Fitting a nanobody to a fruit fly oligoribonuclease

A protein surface that sets acidic side chains among aromatic and aliphatic ones poses a double problem. A binder must cover the nonpolar groups without stripping water from charges that it leaves unpaired. The site considered here, on a probable oligoribonuclease from the melanogaster group of flies, presented this mixture to a nanobody of 124 residues. All structures and effects on binding described below were inferred by computation, and none was measured.

Target sequence: MSTDIVWIDMDNSGSDPETDLILNFACFITDKDGNIKSVGPYFAINHPEEKFYKSGSFQMSVARELGVLDRCRNSSVKPEQAEDLMLNYLKNNVPRKACPIAGPFIHIDRVFIKKHMPSVDDYLNHDFVHLINFPNASLAMILFFNEKC

Starting nanobody: QVQLQESGGGLVQAGGSLRLSCATSTHIFSLSRVAWFRQAPGKEREFVAVLRIILGVADYANSVKNRFTISRDNAKNTVYLQMNSLKPEDTAVYYCAARSWLSTDLGRDGFGNWGQGTQVTVSS

This is the structural model for those sequences.
Amino acid sequence: MSTDIVWIDMDNSGSDPETDLILNFACFITDKDGNIKSVGPYFAINHPEEKFYKSGSFQMSVARELGVLDRCRNSSVKPEQAEDLMLNYLKNNVPRKACPIAGPFIHIDRVFIKKHMPSVDDYLNHDFVHLINFPNASLAMILFFNEKC
Amino acid sequence: QVQLQESGGGLVQAGGSLRLSCATSTHIFSLSRVAWFRQAPGKEREFVAVLRIILGVADYANSVKNRFTISRDNAKNTVYLQMNSLKPEDTAVYYCAARSWLSTDLGRDGFGNWGQGTQVTVSS
Repeated sequence: MSTDIVWIDMDNSGSDPETDLILNFACFITDKDGNIKSVGPYFAINHPEEKFYKSGSFQMSVARELGVLDRCRNSSVKPEQAEDLMLNYLKNNVPRKACPIAGPFIHIDRVFIKKHMPSVDDYLNHDFVHLINFPNASLAMILFFNEKC
Repeated sequence: QVQLQESGGGLVQAGGSLRLSCATSTHIFSLSRVAWFRQAPGKEREFVAVLRIILGVADYANSVKNRFTISRDNAKNTVYLQMNSLKPEDTAVYYCAARSWLSTDLGRDGFGNWGQGTQVTVSS
């Protein structure tokens, strides 16, 4: 099976996948050593306006500060299209069920993907790349160090 | 901890240009995002620009769109902010901030690492 890793960097409207949204999504693929093999899609997701009025989360306040909500409102990518874009990217680049995912807060992000992008979740391996307890490690060093340990 | 050092600030006349630099203490690919913020006297800190390092995709505040460009030099582990067509309202201390791929704390405005800032002054 593939040793490639799917890296995910996304913003959510909060920490509760049942009530909160995926706001934007960025993805790329590396080999096991951290070498970039493919740069994937990057998009904001256009949600119905009423869904943005859930208030109070730290994540939502950051999204407002960084202009992510305006990008969502101006995006042509609806939630179902976002799922299809991601699934098609994965199908063209990695075998089914072969690749773990990685990223900041990836265990939370995986639950959002399972809830909101179930076909993407089903395509991915259920394993994560575990967070490495080595501050300031580069992406390549994180993956390389795991081989030596 | 990622250390960030800004440079390139100074005094410039309106309509002029400056390039700010943000040097990182780690390999730049260990960072998921690098951003610039600014704070003018008596005002709240505001977002300027952000770069997703691996993808090379940038986003900008509306007030600087089409005048400012964020970029990176991977060999130098440095992110730049090219500021063109400067206006007096661009006068501020500019801070770079970073999020690493191994983030365990979002920090201020979603960034756990901050530089000390560099002054940009635009005279009329």

Residues are numbered sequentially along each chain, without an antibody numbering scheme. At the start, R33 in the nanobody's first binding loop, CDR1, and R52 in CDR2 each formed salt bridges with target D9 and D11. I54 and L55 of CDR2 lay against a nonpolar patch around target F28, while W101 of CDR3 reached from target W7 to P104. Each step made one or more changes to the working design, the best nanobody so far, and was judged against it.

The first step, R33→N, was predicted to destabilize the complex greatly. Arginine had paired with target D9 and D11, and the variant could not be placed reliably on the target. Asparagine, shorter and neutral, probably could not replace those salt bridges.

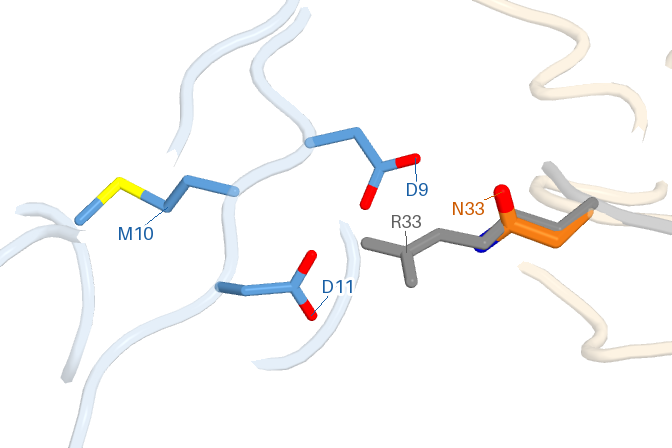
R33→N laid onto the earlier pose, with the old side chain gray, the new one orange and target D9, M10 and D11 blue. Only one of the repeated predictions is pictured each time, with dashes for its possible hydrogen bonds; the text goes by what most predictions agree on, which may be fewer bonds.

S32→L + R99→N brought a large predicted loss. S32 had only grazed target D9 and P104, and R99 of CDR3 had grazed target D9 and D11, yet no dependable pose remained. Removing positive charge near the aspartates may have mattered, but the two changes could not be judged separately.

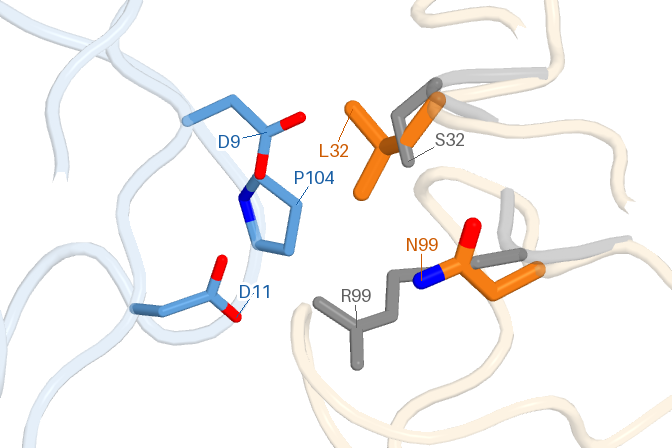
S32→L + R99→N laid onto the earlier pose, beside target D9, D11 and P104.

With I54→K, the nanobody was far less likely to bind, by the model. Isoleucine had rested on target F28 and I36, whereas the variant found no convincing position. Burying a charged amine against nonpolar side chains is costly, which could explain the result.

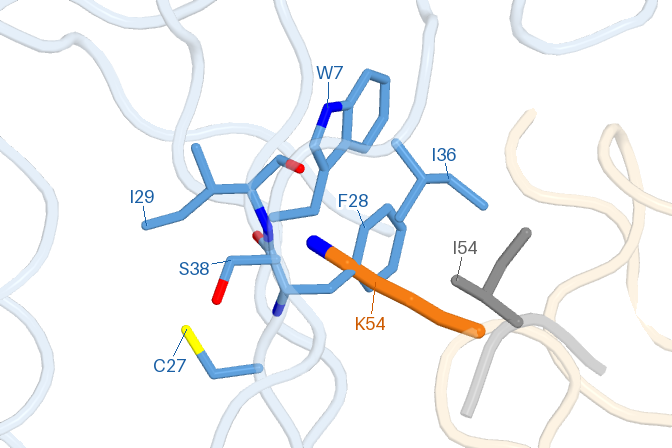
I54→K laid onto the earlier pose, near target F28 and I36.

R52→M gave a predicted loss. Methionine still touched target D9 and Y42 but could not form arginine's salt bridges to D9 and D11. The nanobody also shifted, and its D59 lost a hydrogen bond to target Y42. A long side chain alone seemed insufficient here.

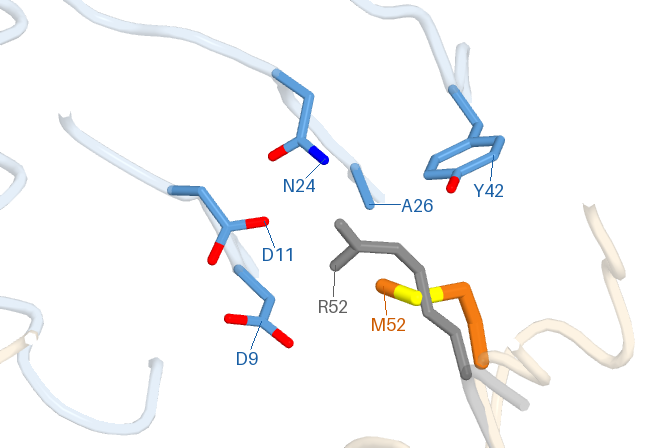
R52→M with target D9, D11, A26 and Y42.

L55→F was predicted to stabilize the complex and entered the working design. Phenylalanine kept leucine's contacts with target F28, V39 and Y42 and added A26 and C27, suggesting that the broad ring covered these strands more fully. Nearby, binder R52 gained a hydrogen bond to target Y42 while losing its salt bridge to D9, and the backbone of binder A58 bonded to target R71.

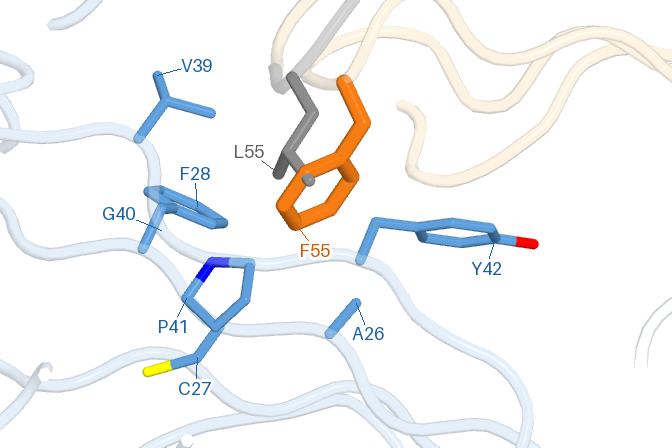
L55→F with target A26, C27, F28, V39 and Y42.

S32→I produced a predicted gain and was kept. Serine had only brushed target D9, while isoleucine settled against target P104, whose nonpolar ring plausibly suited a branched hydrocarbon. Next door, binder R33 gained contact with target L66 and lost its salt bridge to D9, retaining the one to D11.

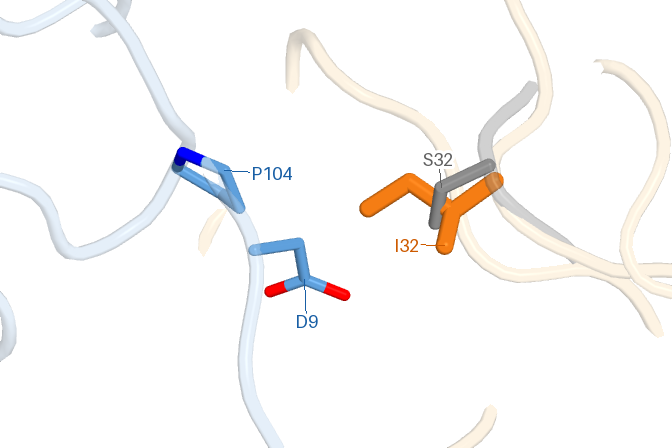
S32→I with target D9 and P104.

A large predicted loss followed R33→Q. Arginine had linked target D11 and L66, but glutamine held no lasting contact, and the nanobody moved. An amide with more reach than asparagine apparently still could not stand in for the charged group.

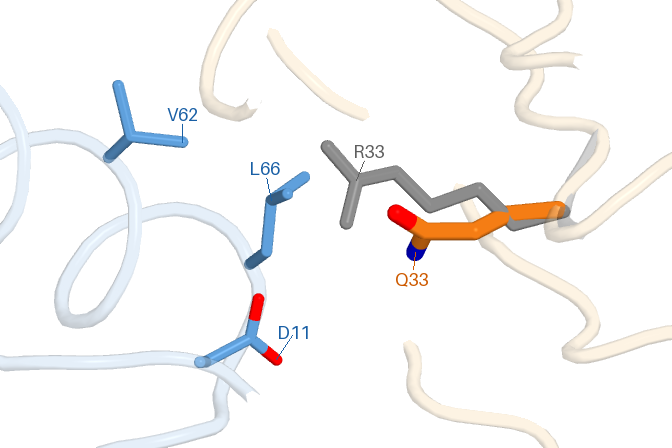
R33→Q with target D11, V62 and L66.

R33→E was predicted to destabilize the complex severely. The contacts with target D11 and L66 again disappeared as the pose shifted. Glutamate would have set a negative charge near target D11, probably turning attraction into repulsion.

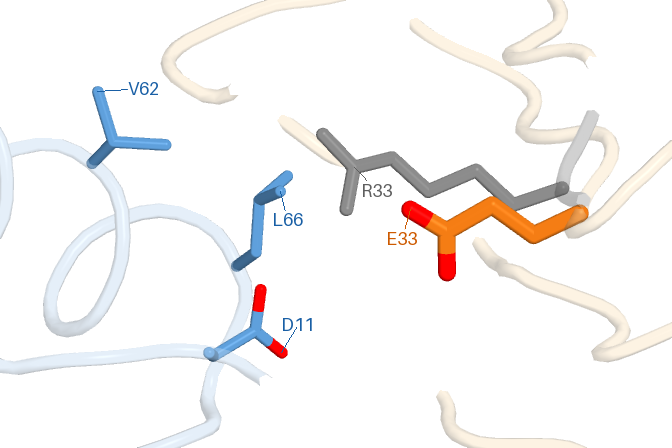
R33→E with target D11, V62 and L66.

L106→I, in CDR3, left predicted binding about the same, so leucine stayed. Both isomers lay against target F105, which seemed indifferent to where the side chain branched.

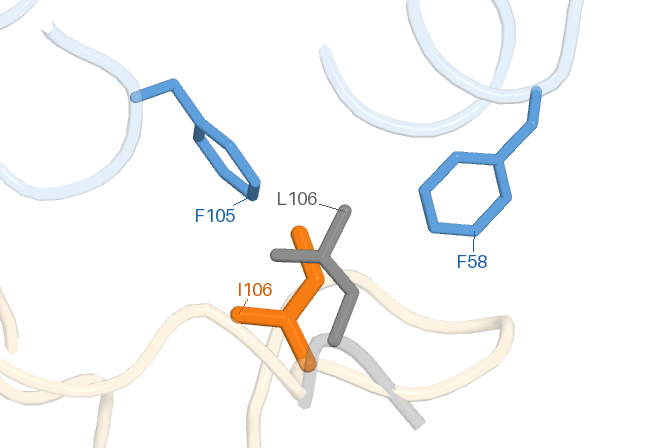
L106→I with target F58 and F105.

F55→L made binding far less likely, by the model. Without the ring spanning target A26, C27, F28, V39 and Y42, no reliable pose emerged. Leucine had supported a pose in the starting design, which differed from this variant only at position 32, so its effect appeared to depend on the surrounding sequence. The contacts did not reveal why.

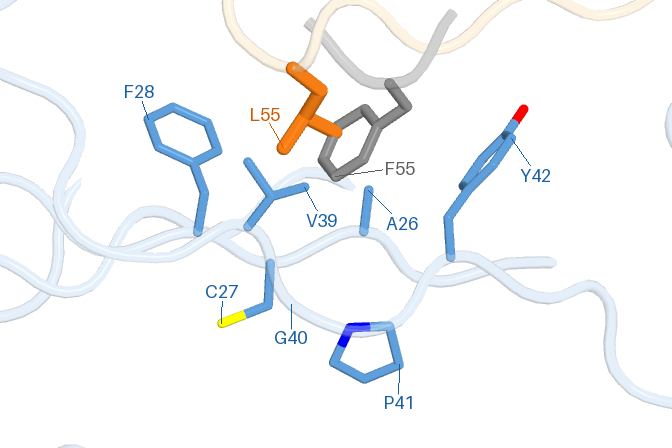
F55→L with target A26, C27, F28, V39 and Y42.

T26→D + S30→G yielded neither a predicted gain nor a loss and was not retained. Position 26 made no stable contact in either form, and position 30 traded a glancing touch on target L143 for one on S138. Both CDR1 positions appeared peripheral.

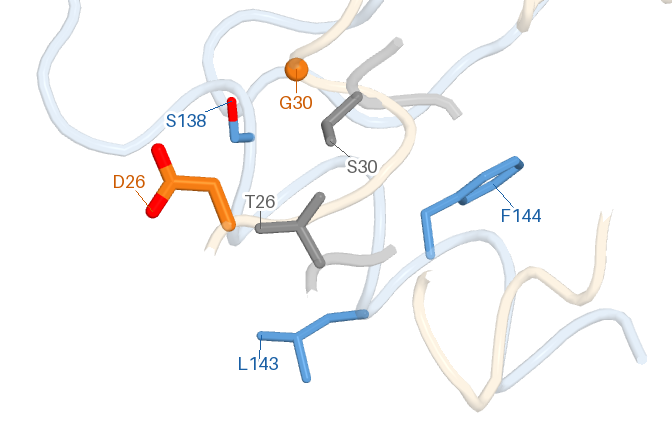
T26→D + S30→G with target S138, L143 and F144.

R52→Y was predicted to destabilize the complex. By this stage, arginine was hydrogen bonded to target Y42 and the backbone of L66, although it sat near the like charge of target R71. Tyrosine bonded to R71 and still lay against Y42, but both earlier hydrogen bonds were lost, as was the one from binder A58 to target R71. Relieving the repulsion seemingly did not repay that cost.

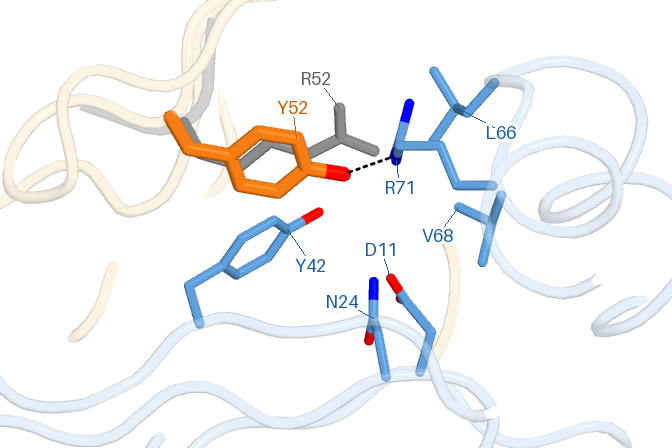
R52→Y with target Y42, L66 and R71.

After F111→L, the nanobody was less likely to bind, by the model. This CDR3 phenylalanine had pressed against target L66, which the smaller leucine scarcely reached. The pose shifted and binder R33 also left L66, suggesting that the ring helped seat the nanobody on this helix.

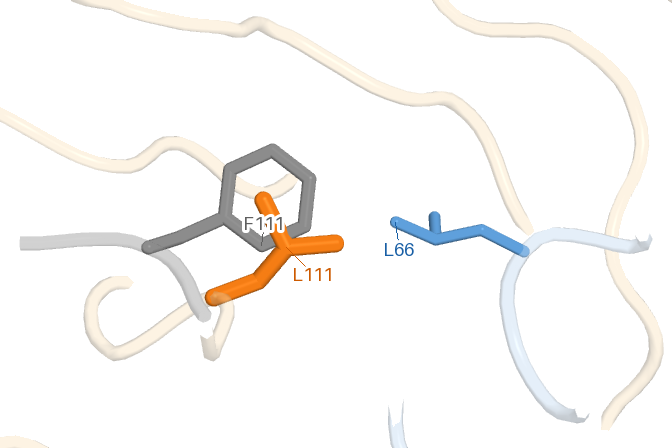
F111→L with target L66.

R33→H resulted in a large predicted loss. Where arginine had engaged target D11 and L66, the variant had no trustworthy placement. Histidine is shorter and mostly uncharged at neutral pH, so, like asparagine, glutamine and glutamate, it probably failed to deliver a positive charge to D11.

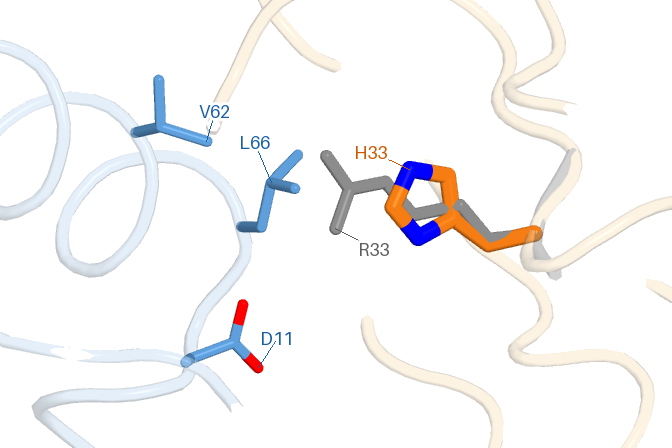
R33→H laid onto the earlier pose, beside target D11, V62 and L66.

L102→F + D109→N made binding more likely, by the model, and both CDR3 changes joined the working design. Leucine had contacted target L131, whereas phenylalanine also reached W7, A137 and A140. Aspartate had faced the like charge of target E65, whereas asparagine formed a hydrogen bond to it. Wider nonpolar coverage and relief of repulsion were both plausible contributors, but neither was tested alone.

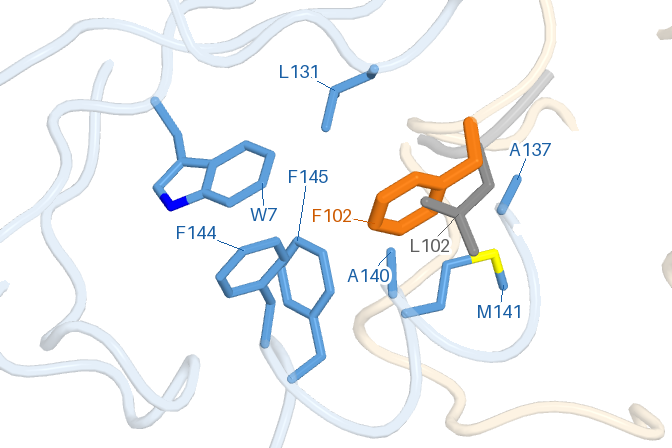
L102→F with target W7, L131, A137 and A140.

S30→F + R99→D was predicted to destabilize the complex strongly. F30 found a contact with target L139 where serine had none, but D99 lost arginine's light contacts with target D9, D11, P104 and F105. The nanobody shifted, and its R33 and R52 lost their interactions with target L66. Charge reversal near the aspartates was a reasonable suspect, although the new ring could also have displaced the loop.

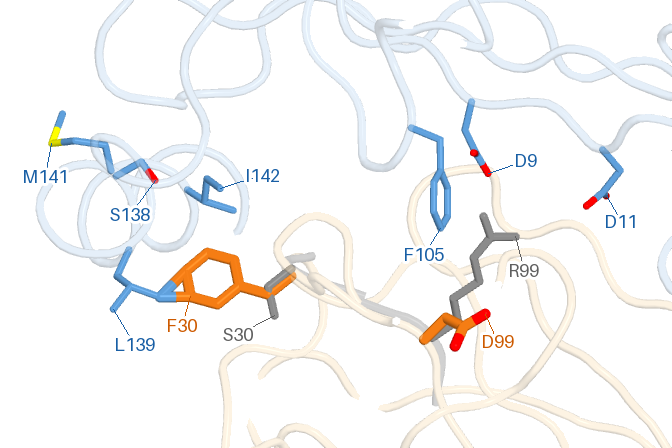
S30→F + R99→D with target D9, D11, F105 and L139.

H27→K made no appreciable difference to predicted binding, and histidine remained. It had touched target E147, while lysine made no persistent contact despite its complementary charge. That CDR1 contact therefore seemed to contribute little.

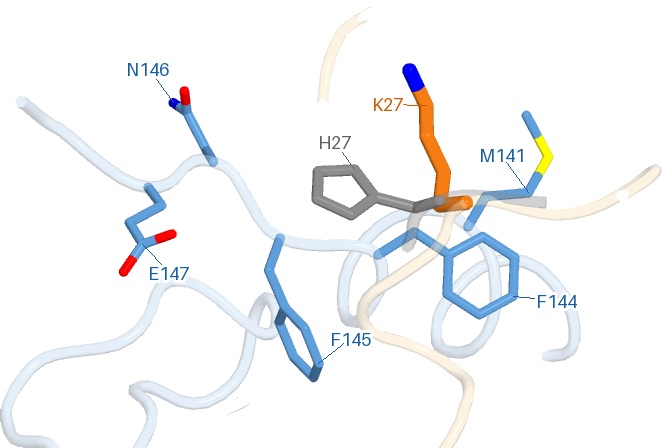
H27→K with target F145, N146 and E147.

N109→D + G110→K led to a predicted loss. Position 109 gave up its hydrogen bond to target E65 and, in a shifted pose, lay against target V62 with its negative charge near D11. K110 kept neither of glycine's faint contacts with target F58 and V62. Renewed repulsion or the loss of glycine's flexibility could have been responsible.

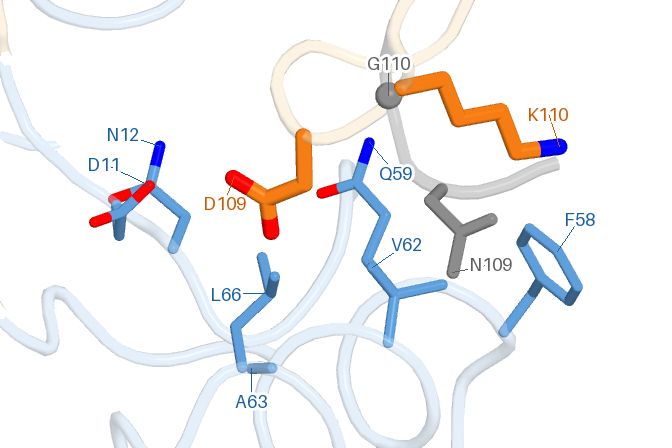
N109→D + G110→K, with the old binder laid onto the new pose, near target D11, F58 and V62.

The best design overall carried S32→I + L55→F + L102→F + D109→N. By the model, it was far more likely to bind than the starting nanobody, and its interface was predicted with confidence.

Final nanobody: QVQLQESGGGLVQAGGSLRLSCATSTHIFSLIRVAWFRQAPGKEREFVAVLRIIFGVADYANSVKNRFTISRDNAKNTVYLQMNSLKPEDTAVYYCAARSWFSTDLGRNGFGNWGQGTQVTVSS

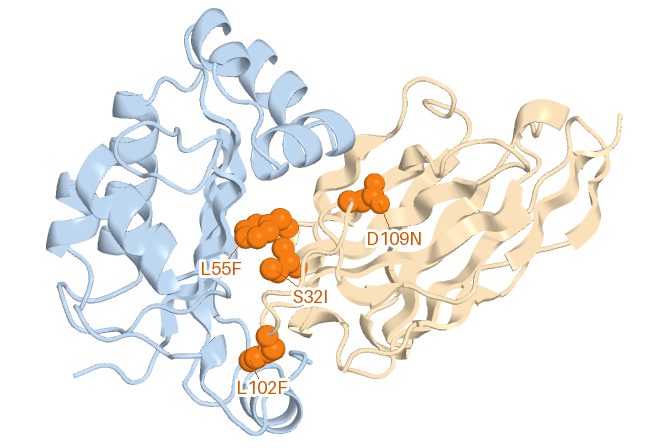
The final complex, with the target pale blue, the nanobody pale orange and the side chains that differ from the start as orange spheres.

For this target, the predictions favored a few well-placed polar groups amid broad nonpolar contact. Arginine was preferred to every alternative tried at binder position 33, facing target D11, and at position 52, bonding to target Y42 and the L66 backbone. Phenylalanine was favored over leucine at position 55, on the strands around target F28, and at position 111, on target L66. Isoleucine suited position 32, against target P104, and position 54, against target F28 and I36. An aromatic ring at 102 and a neutral amide at 109 were favored as a pair, while 106 accepted either leucine or isoleucine. Binder W101, lying across target W7, F28 and P104, and binder D59, paired with target R71, also belonged to the interface, although neither was varied.

The predictions argued against removing the positive charge at binder position 33, placing lysine at 54 or shrinking the rings at 55 and 111. Less certainly, since the evidence came from paired changes, they also favored keeping arginine at 99 and avoiding an acid at 109, near the target's own negative charges.